Scientist: The target is a DUF3572 family protein from Paracoccus, possibly a single domain of it: MTDWTRATEIAHAILLHLADDPELIAQLCTETGLDPADLRATTGDAGFVAAMLDFIAADDRRLLDFAASQGVAPETIARLRQAVEAGFVHP

The starting nanobody, numbered sequentially along its chain, is: EVQLVESGGGLVQAGGSLGLSCSASGLSVSDYLMGWYRQAPGKQREFVARILWSGITDYADTVKGRFTISRDNAKNTVYLQMNSLKPEDTAVYYCSSQELGGVKYWGQGTLVTVSS

In silico complex, binder last:
Amino acid sequence: MTDWTRATEIAHAILLHLADDPELIAQLCTETGLDPADLRATTGDAGFVAAMLDFIAADDRRLLDFAASQGVAPETIARLRQAVEAGFVHP
Amino acid sequence: EVQLVESGGGLVQAGGSLGLSCSASGLSVSDYLMGWYRQAPGKQREFVARILWSGITDYADTVKGRFTISRDNAKNTVYLQMNSLKPEDTAVYYCSSQELGGVKYWGQGTLVTVSS
Repeated sequence: MTDWTRATEIAHAILLHLADDPELIAQLCTETGLDPADLRATTGDAGFVAAMLDFIAADDRRLLDFAASQGVAPETIARLRQAVEAGFVHP
Repeated sequence: EVQLVESGGGLVQAGGSLGLSCSASGLSVSDYLMGWYRQAPGKQREFVARILWSGITDYADTVKGRFTISRDNAKNTVYLQMNSLKPEDTAVYYCSSQELGGVKYWGQGTLVTVSS
């Protein structure tokens, strides 16, 4: 499992990257419409993956900080988000 | 009140294995980000492993392939299986629990000593 497995792995990494930061978690919930109480129930589904990628790529500082934390180029994350948004990467 | 109680620490020779347990009360381990951290003498506490409520795991680079975090929701317990132990793994190991964006709760720690 290839492109979707990678997208899911990145989405989980995004959530774990944010886990210790209450301000970023609050921004995530506000900007994505995810309910903090229900986030547990939706972790790993297609909506979750899209929401994590949208959130991290929507702000240059978020994207740069996350990419640095993963040791990857920010363009790699941005391209993955675009591919998921366009339907080229899907379950 | 949340309580996390670690057990299973001890003395083990390099190359050996040891399993740690963390029994939780006051929370359900299936609802939290559960983790293991360690602190060697004179060093800062460092991340070892964590397990998300979805079951996805994350490891520090220094332990990947040697350590495995798991949980048993029915026993409300989190485990750390440590294989191929090295003297550098000597530390007090702490169980943690966390809500997203929340403070971490910690256990009392269990000492693991790896002799050469």

Colleague: Every structure and effect here comes from comparing computed models, not from measurement.

Scientist: The first mutant combines S54N and L100T. The binder's S54, in CDR2, hydrogen-bonds to target H12 and rests against T43, while its L100, in CDR3, lies against target L15, A19 and I25. Is binding gained or reduced?

Colleague: Sharply reduced in the prediction, so the starting design remains the reference. The model cannot place this mutant reliably. Threonine may be too short and polar for that hydrophobic patch, but the two mutations can't be separated.

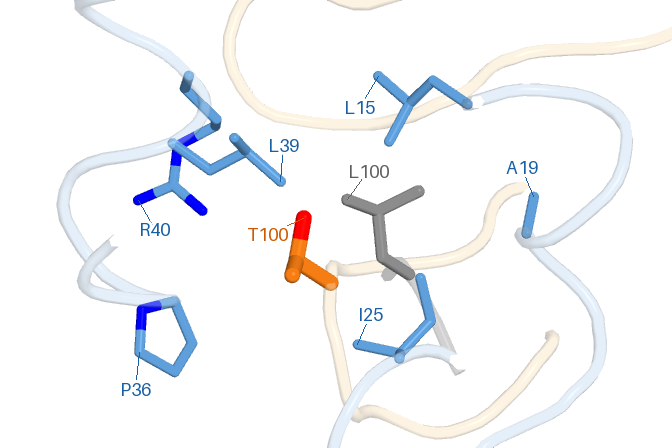
L100T laid onto the earlier pose near target L15, A19 and I25, with the old side chain gray, the new one orange and target residues blue. Only one of the repeated predictions is pictured each time, with dashes for its possible hydrogen bonds; only those that persist from model to model count as bonds in the text.

Scientist: Binder Q98, in CDR3, hydrogen-bonds to target D20 and the backbone of A19. Is Q98R worth pursuing?

Colleague: No, it is predicted to bind far worse. Arginine forms a salt bridge with D20, and binder Y37 gains a hydrogen bond there. But the bonds from binder positions 98 and 101 to A19's backbone disappear, suggesting that the longer side chain displaces the loop.

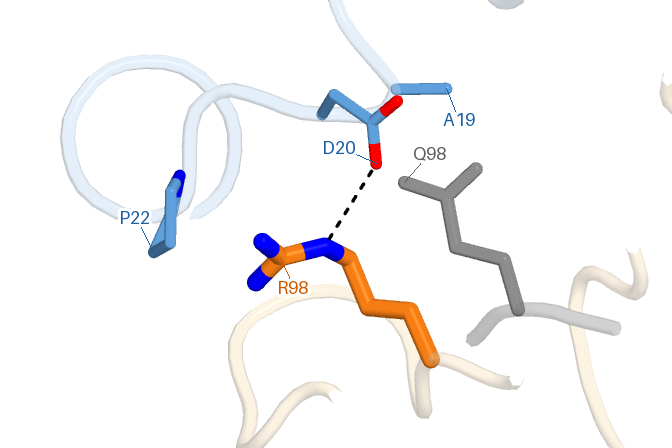
Q98R beside target A19, D20 and P22.

Scientist: Back at the serine touching target H12 and T43, is S54D likely to strengthen binding?

Colleague: Yes, the prediction improves, and this becomes the reference. Aspartate keeps the same contacts. Its negative charge may make it a better hydrogen-bond partner for the histidine.

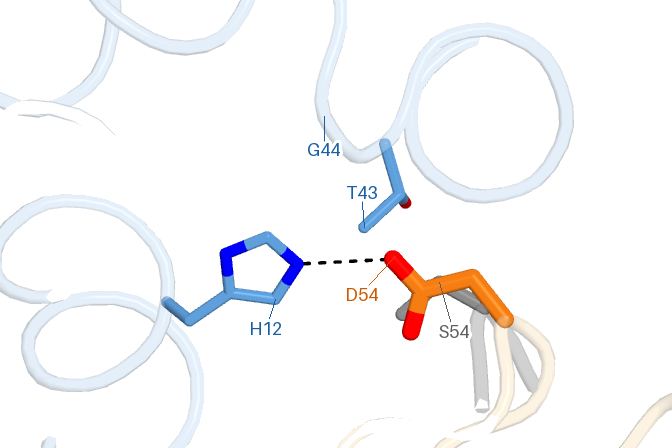
S54D beside target H12, T43 and G44.

Scientist: Binder W53, in CDR2, leans on target R40 and hydrogen-bonds to T43. How does predicted affinity change with W53F?

Colleague: It falls steeply. Phenylalanine still meets R40 but has no ring NH to donate, and the T43 bond goes. So does a bond from binder R50 to target L16's backbone. Those losses may explain the drop.

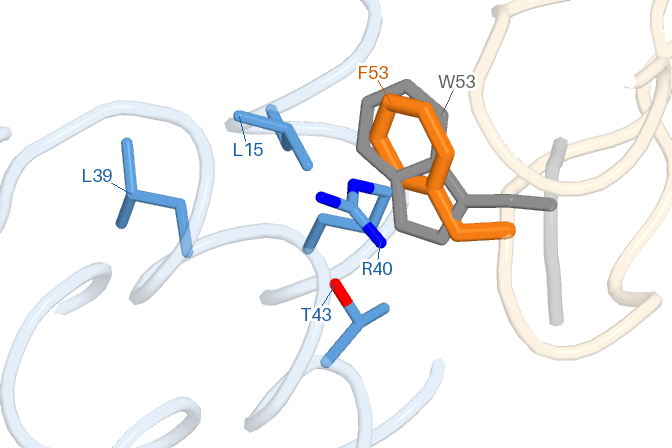
W53F among target L15, L39, R40 and T43.

Scientist: Binder V103, in CDR3, makes no lasting contact with the target. Is complex formation favoured or disfavoured by V103P?

Colleague: Neither, in the model, so the reference stands. Proline also stays off the target, and the loop seems to tolerate its rigidity.

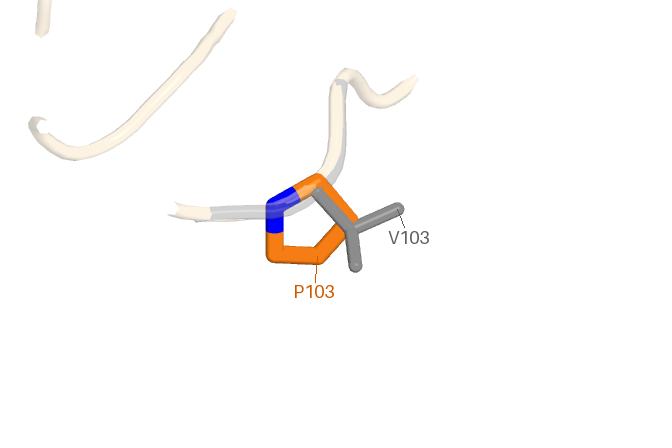
V103P, with no target residue close enough to draw.

Scientist: Take D54E, V103P and K104R together. D54 touches target H12 and T43, V103 has no steady partner, and CDR3's K104 forms a salt bridge with target D20. Any binding penalty?

Colleague: Yes, a large predicted one. E54 and R104 keep the old contacts, but binder Q98 loses its hydrogen bonds to A19 and D20, and binder L52 shifts from target L15 to L16. The longer side chains may nudge the binder out of register, though neither is isolated.

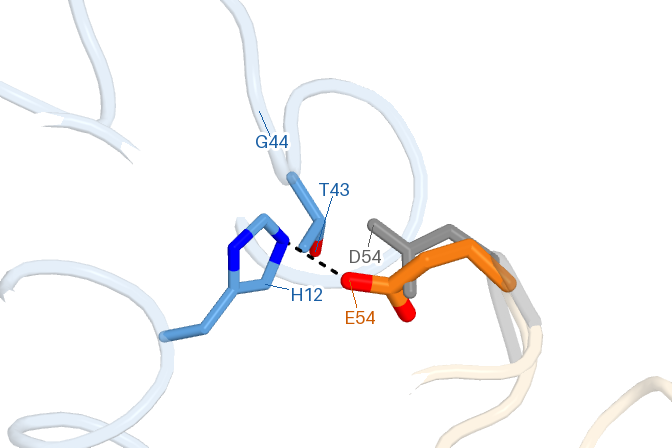
D54E beside target H12, T43 and G44.

Scientist: Binder G101, in CDR3, shares a backbone-to-backbone hydrogen bond with target A19. Is binding gained or reduced with G101A?

Colleague: Reduced, according to the model. The bond is lost, and alanine only grazes target P22 and I25. Glycine probably permits a close approach or backbone shape that a side chain hinders.

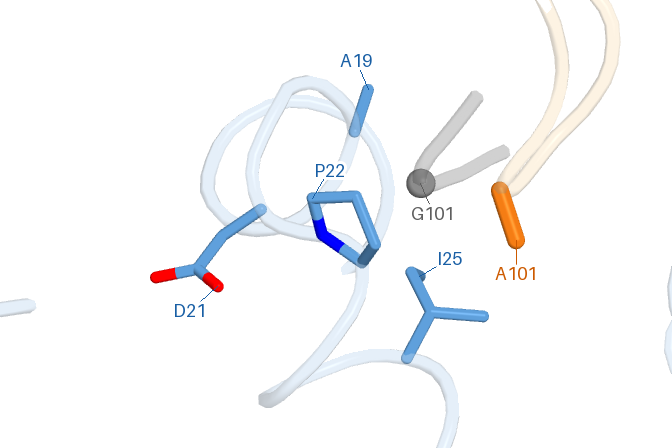
G101A near target A19, D21, P22 and I25.

Scientist: Now pair W53F with I56F. W53 meets target R40 and T43, and I56, also in CDR2, rests on target H12. Is this mutant worth pursuing?

Colleague: Yes, it is predicted to bind better and becomes the reference. F53 again keeps R40 and loses the T43 bond, but F56 spreads across target E9, H12 and L16, while binder L52 moves from L15 to H12 and L16. Since W53F alone fares badly, the broad ring at 56 likely drives the gain, although it may depend on the pairing.

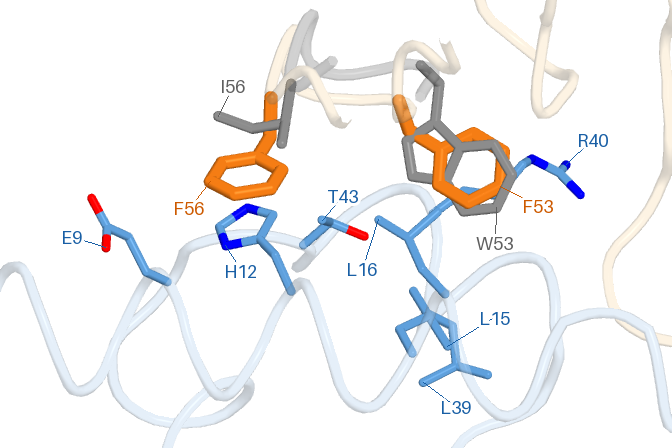
W53F and I56F with target E9, H12, L15, L16, L39, R40 and T43.

Scientist: With that ring covering target E9, H12 and L16, is F56T likely to strengthen binding?

Colleague: No, it is expected to weaken it greatly, and no dependable binding arrangement emerges. A small, polar threonine presumably covers too little of this helix face.

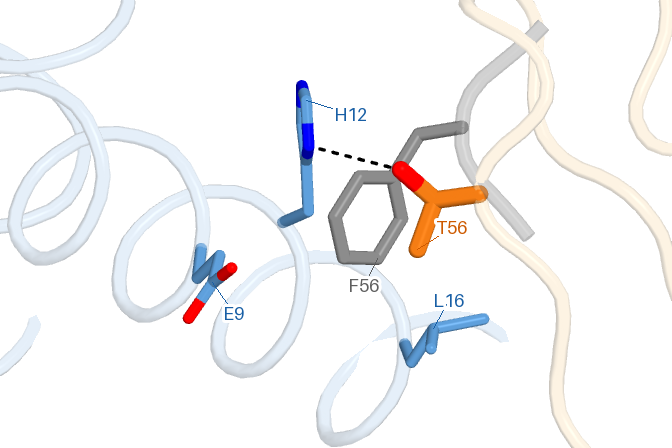
F56T with target E9, H12 and L16.

Scientist: Binder D58, in CDR2, sits against target L16. What does D58N do to predicted affinity?

Colleague: It falls. Asparagine still touches L16, but binder F56 no longer does. The contacts don't reveal why removing the charge matters.

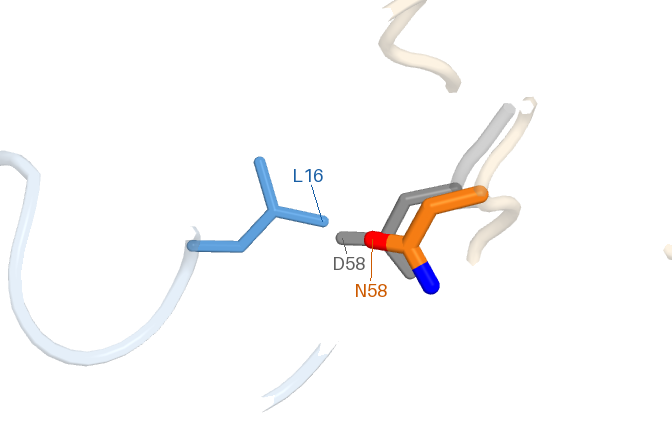
D58N beside target L16.

Scientist: Binder D31, in CDR1, only brushes target R40. Does D31N favour or disfavour the complex?

Colleague: Neither; predicted binding is about the same, and the reference is unchanged. Asparagine brushes R40 too, so this position seems peripheral.

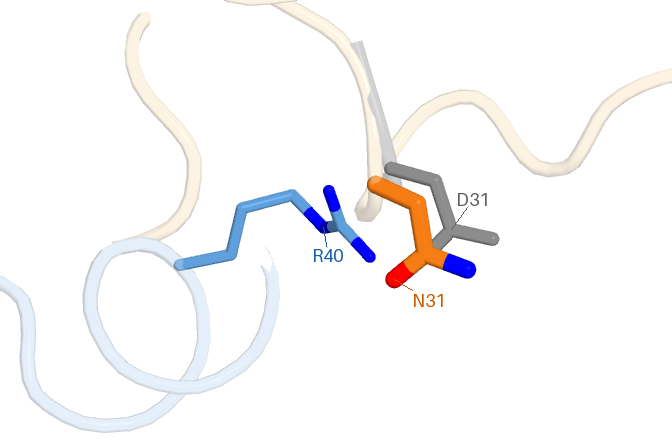
D31N near target R40.

Scientist: Consider L52F, V103P and K104R. L52, in CDR2, lies on target H12 and L16, V103 is off the target, and K104 pairs with target D20. Any penalty?

Colleague: None; it's a predicted bonus, and all three enter the reference. F52 keeps H12 and L16, while P103 and R104 make no steady contact, so the D20 salt bridge is gone. Binder F53 gains target L15 and T43, and binder Q98 settles against A19, although binder L33, F56 and D58 come off L16. The larger ring may reseat CDR2 more snugly, but no mutant isolates it.

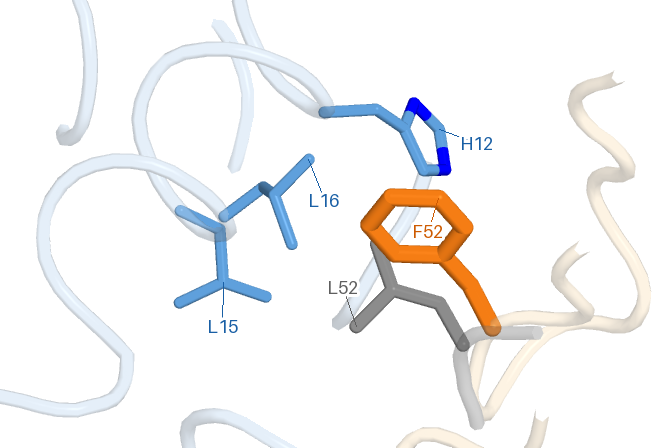
L52F against target H12, L15 and L16.

Scientist: Binder L33, in CDR1, now just skims target L16 and A19, while D54 hydrogen-bonds to target H12 and nestles against it and T43. Is binding gained or reduced with L33I plus D54Y?

Colleague: Greatly reduced, the model predicts. I33 skims the same residues, but Y54 abandons H12 and T43 for target G44. A salt bridge that the reference makes between binder D31 and target R40 also goes. The bulky tyrosine is the likelier cause, though L33I may contribute.

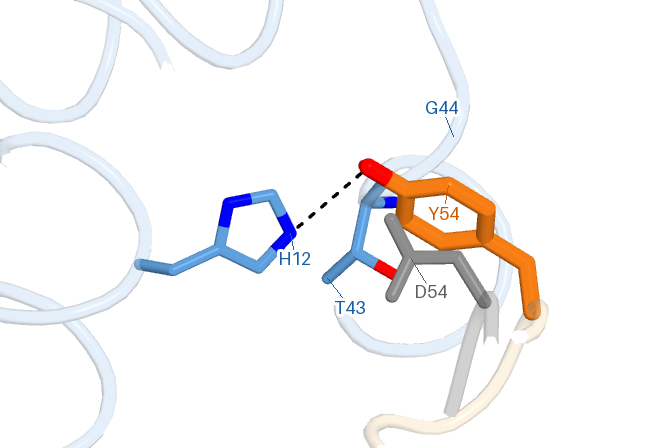
D54Y near target H12, T43 and G44.

Scientist: Returning to the glycine bonded to target A19's backbone, is G101Y worth pursuing?

Colleague: No, its predicted binding is far worse. Tyrosine reaches target I25 and P36, but the backbone bond disappears, binder Q98 leaves A19 and D20, and the D31 salt bridge breaks. As with alanine, a side chain here seems to spoil the loop's fit.

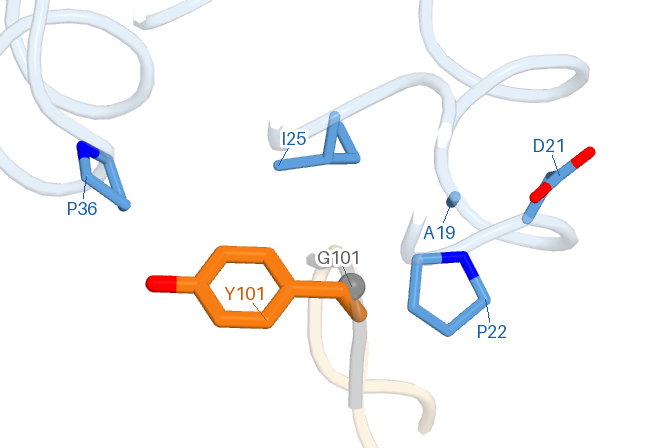
G101Y among target A19, D21, P22, I25 and P36.

Scientist: Binder F56 now rests on target E9 and H12, and Q98 on target A19 and D20. Are F56K and Q98L together likely to strengthen binding?

Colleague: No, they are predicted to weaken it severely. Both new residues keep the same neighbours, so contacts alone don't explain it. Lysine lacks a flat face for the histidine, and leucine offers D20 no polar partner; either could matter.

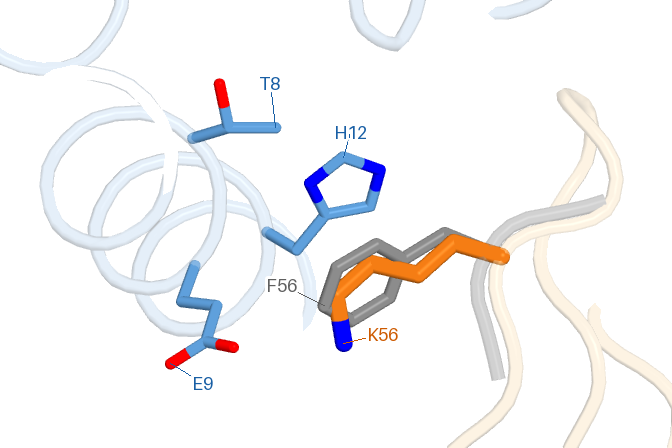
F56K near target T8, E9 and H12.

Scientist: What about predicted affinity with F52R, F56H and G101A? F52 covers target H12 and L16, F56 covers E9 and H12, and G101 bonds to A19's backbone.

Colleague: It falls a long way, and the model finds no convincing placement. G101A already hurts on its own in an earlier background, and more polar residues around H12 and L16 may add to that, but their shares are unknown.

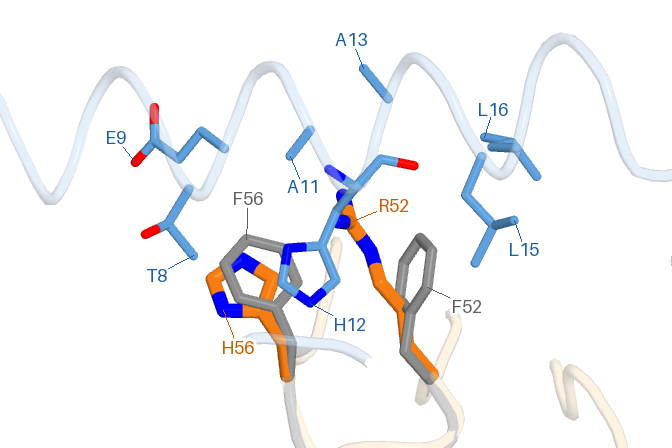
F52R and F56H laid onto the earlier pose, near target E9, H12, L15 and L16.

Scientist: In this reference, binder D31 lies against target R40 and forms a salt bridge with it. Is the complex favoured or disfavoured by D31N here?

Colleague: Neither; the prediction hardly moves, and the reference keeps D31. Asparagine stays against R40 without the salt bridge, suggesting that this charge pair adds little.

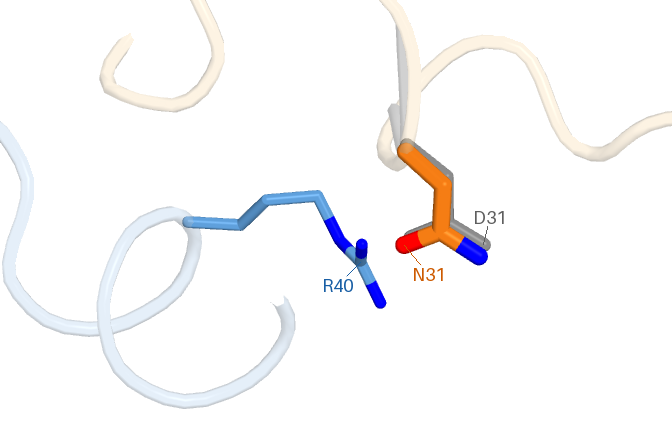
D31N against target R40.

Scientist: Which design comes out best overall?

Colleague: The one carrying L52F, W53F, S54D, I56F, V103P and K104R. It has a confidently modelled interface and is predicted to bind far better than the start: EVQLVESGGGLVQAGGSLGLSCSASGLSVSDYLMGWYRQAPGKQREFVARIFFDGFTDYADTVKGRFTISRDNAKNTVYLQMNSLKPEDTAVYYCSSQELGGPRYWGQGTLVTVSS

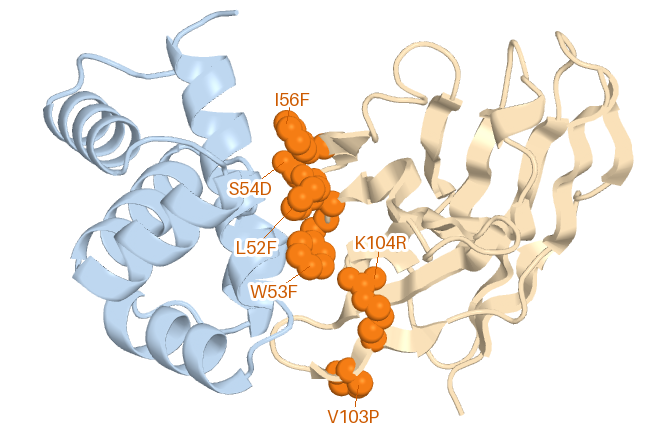
The whole final complex, with the target pale blue, the binder pale orange and side chains that differ from the start as orange spheres.

Scientist: So what does this target want from a binder?

Colleague: The predictions favour an aromatic CDR2 around a short acidic residue. Binder F52 and F56 cover target H12, with F52 also reaching L16 and F56 reaching E9. D54 hydrogen-bonds to H12, and R50 rests on L16. F53 lies across L15, R40 and T43, but phenylalanine there is supported only alongside F56.

In CDR3, they favour glycine at 101 for the backbone bond to target A19 and glutamine at 98 beside A19 and D20. L100 supplies a hydrophobic side chain for target L15, A19, I25 and L39, though it is never changed alone.

The models argue against side chains at 101, arginine at 98, threonine at 56 and asparagine at 58. Longer residues at 54 also look risky, on evidence from combined mutations only. Positions 31 and 103 tolerate the changes tried, and salt bridges to target R40 or D20 seem to matter less than close packing around H12 and the backbone bond to A19.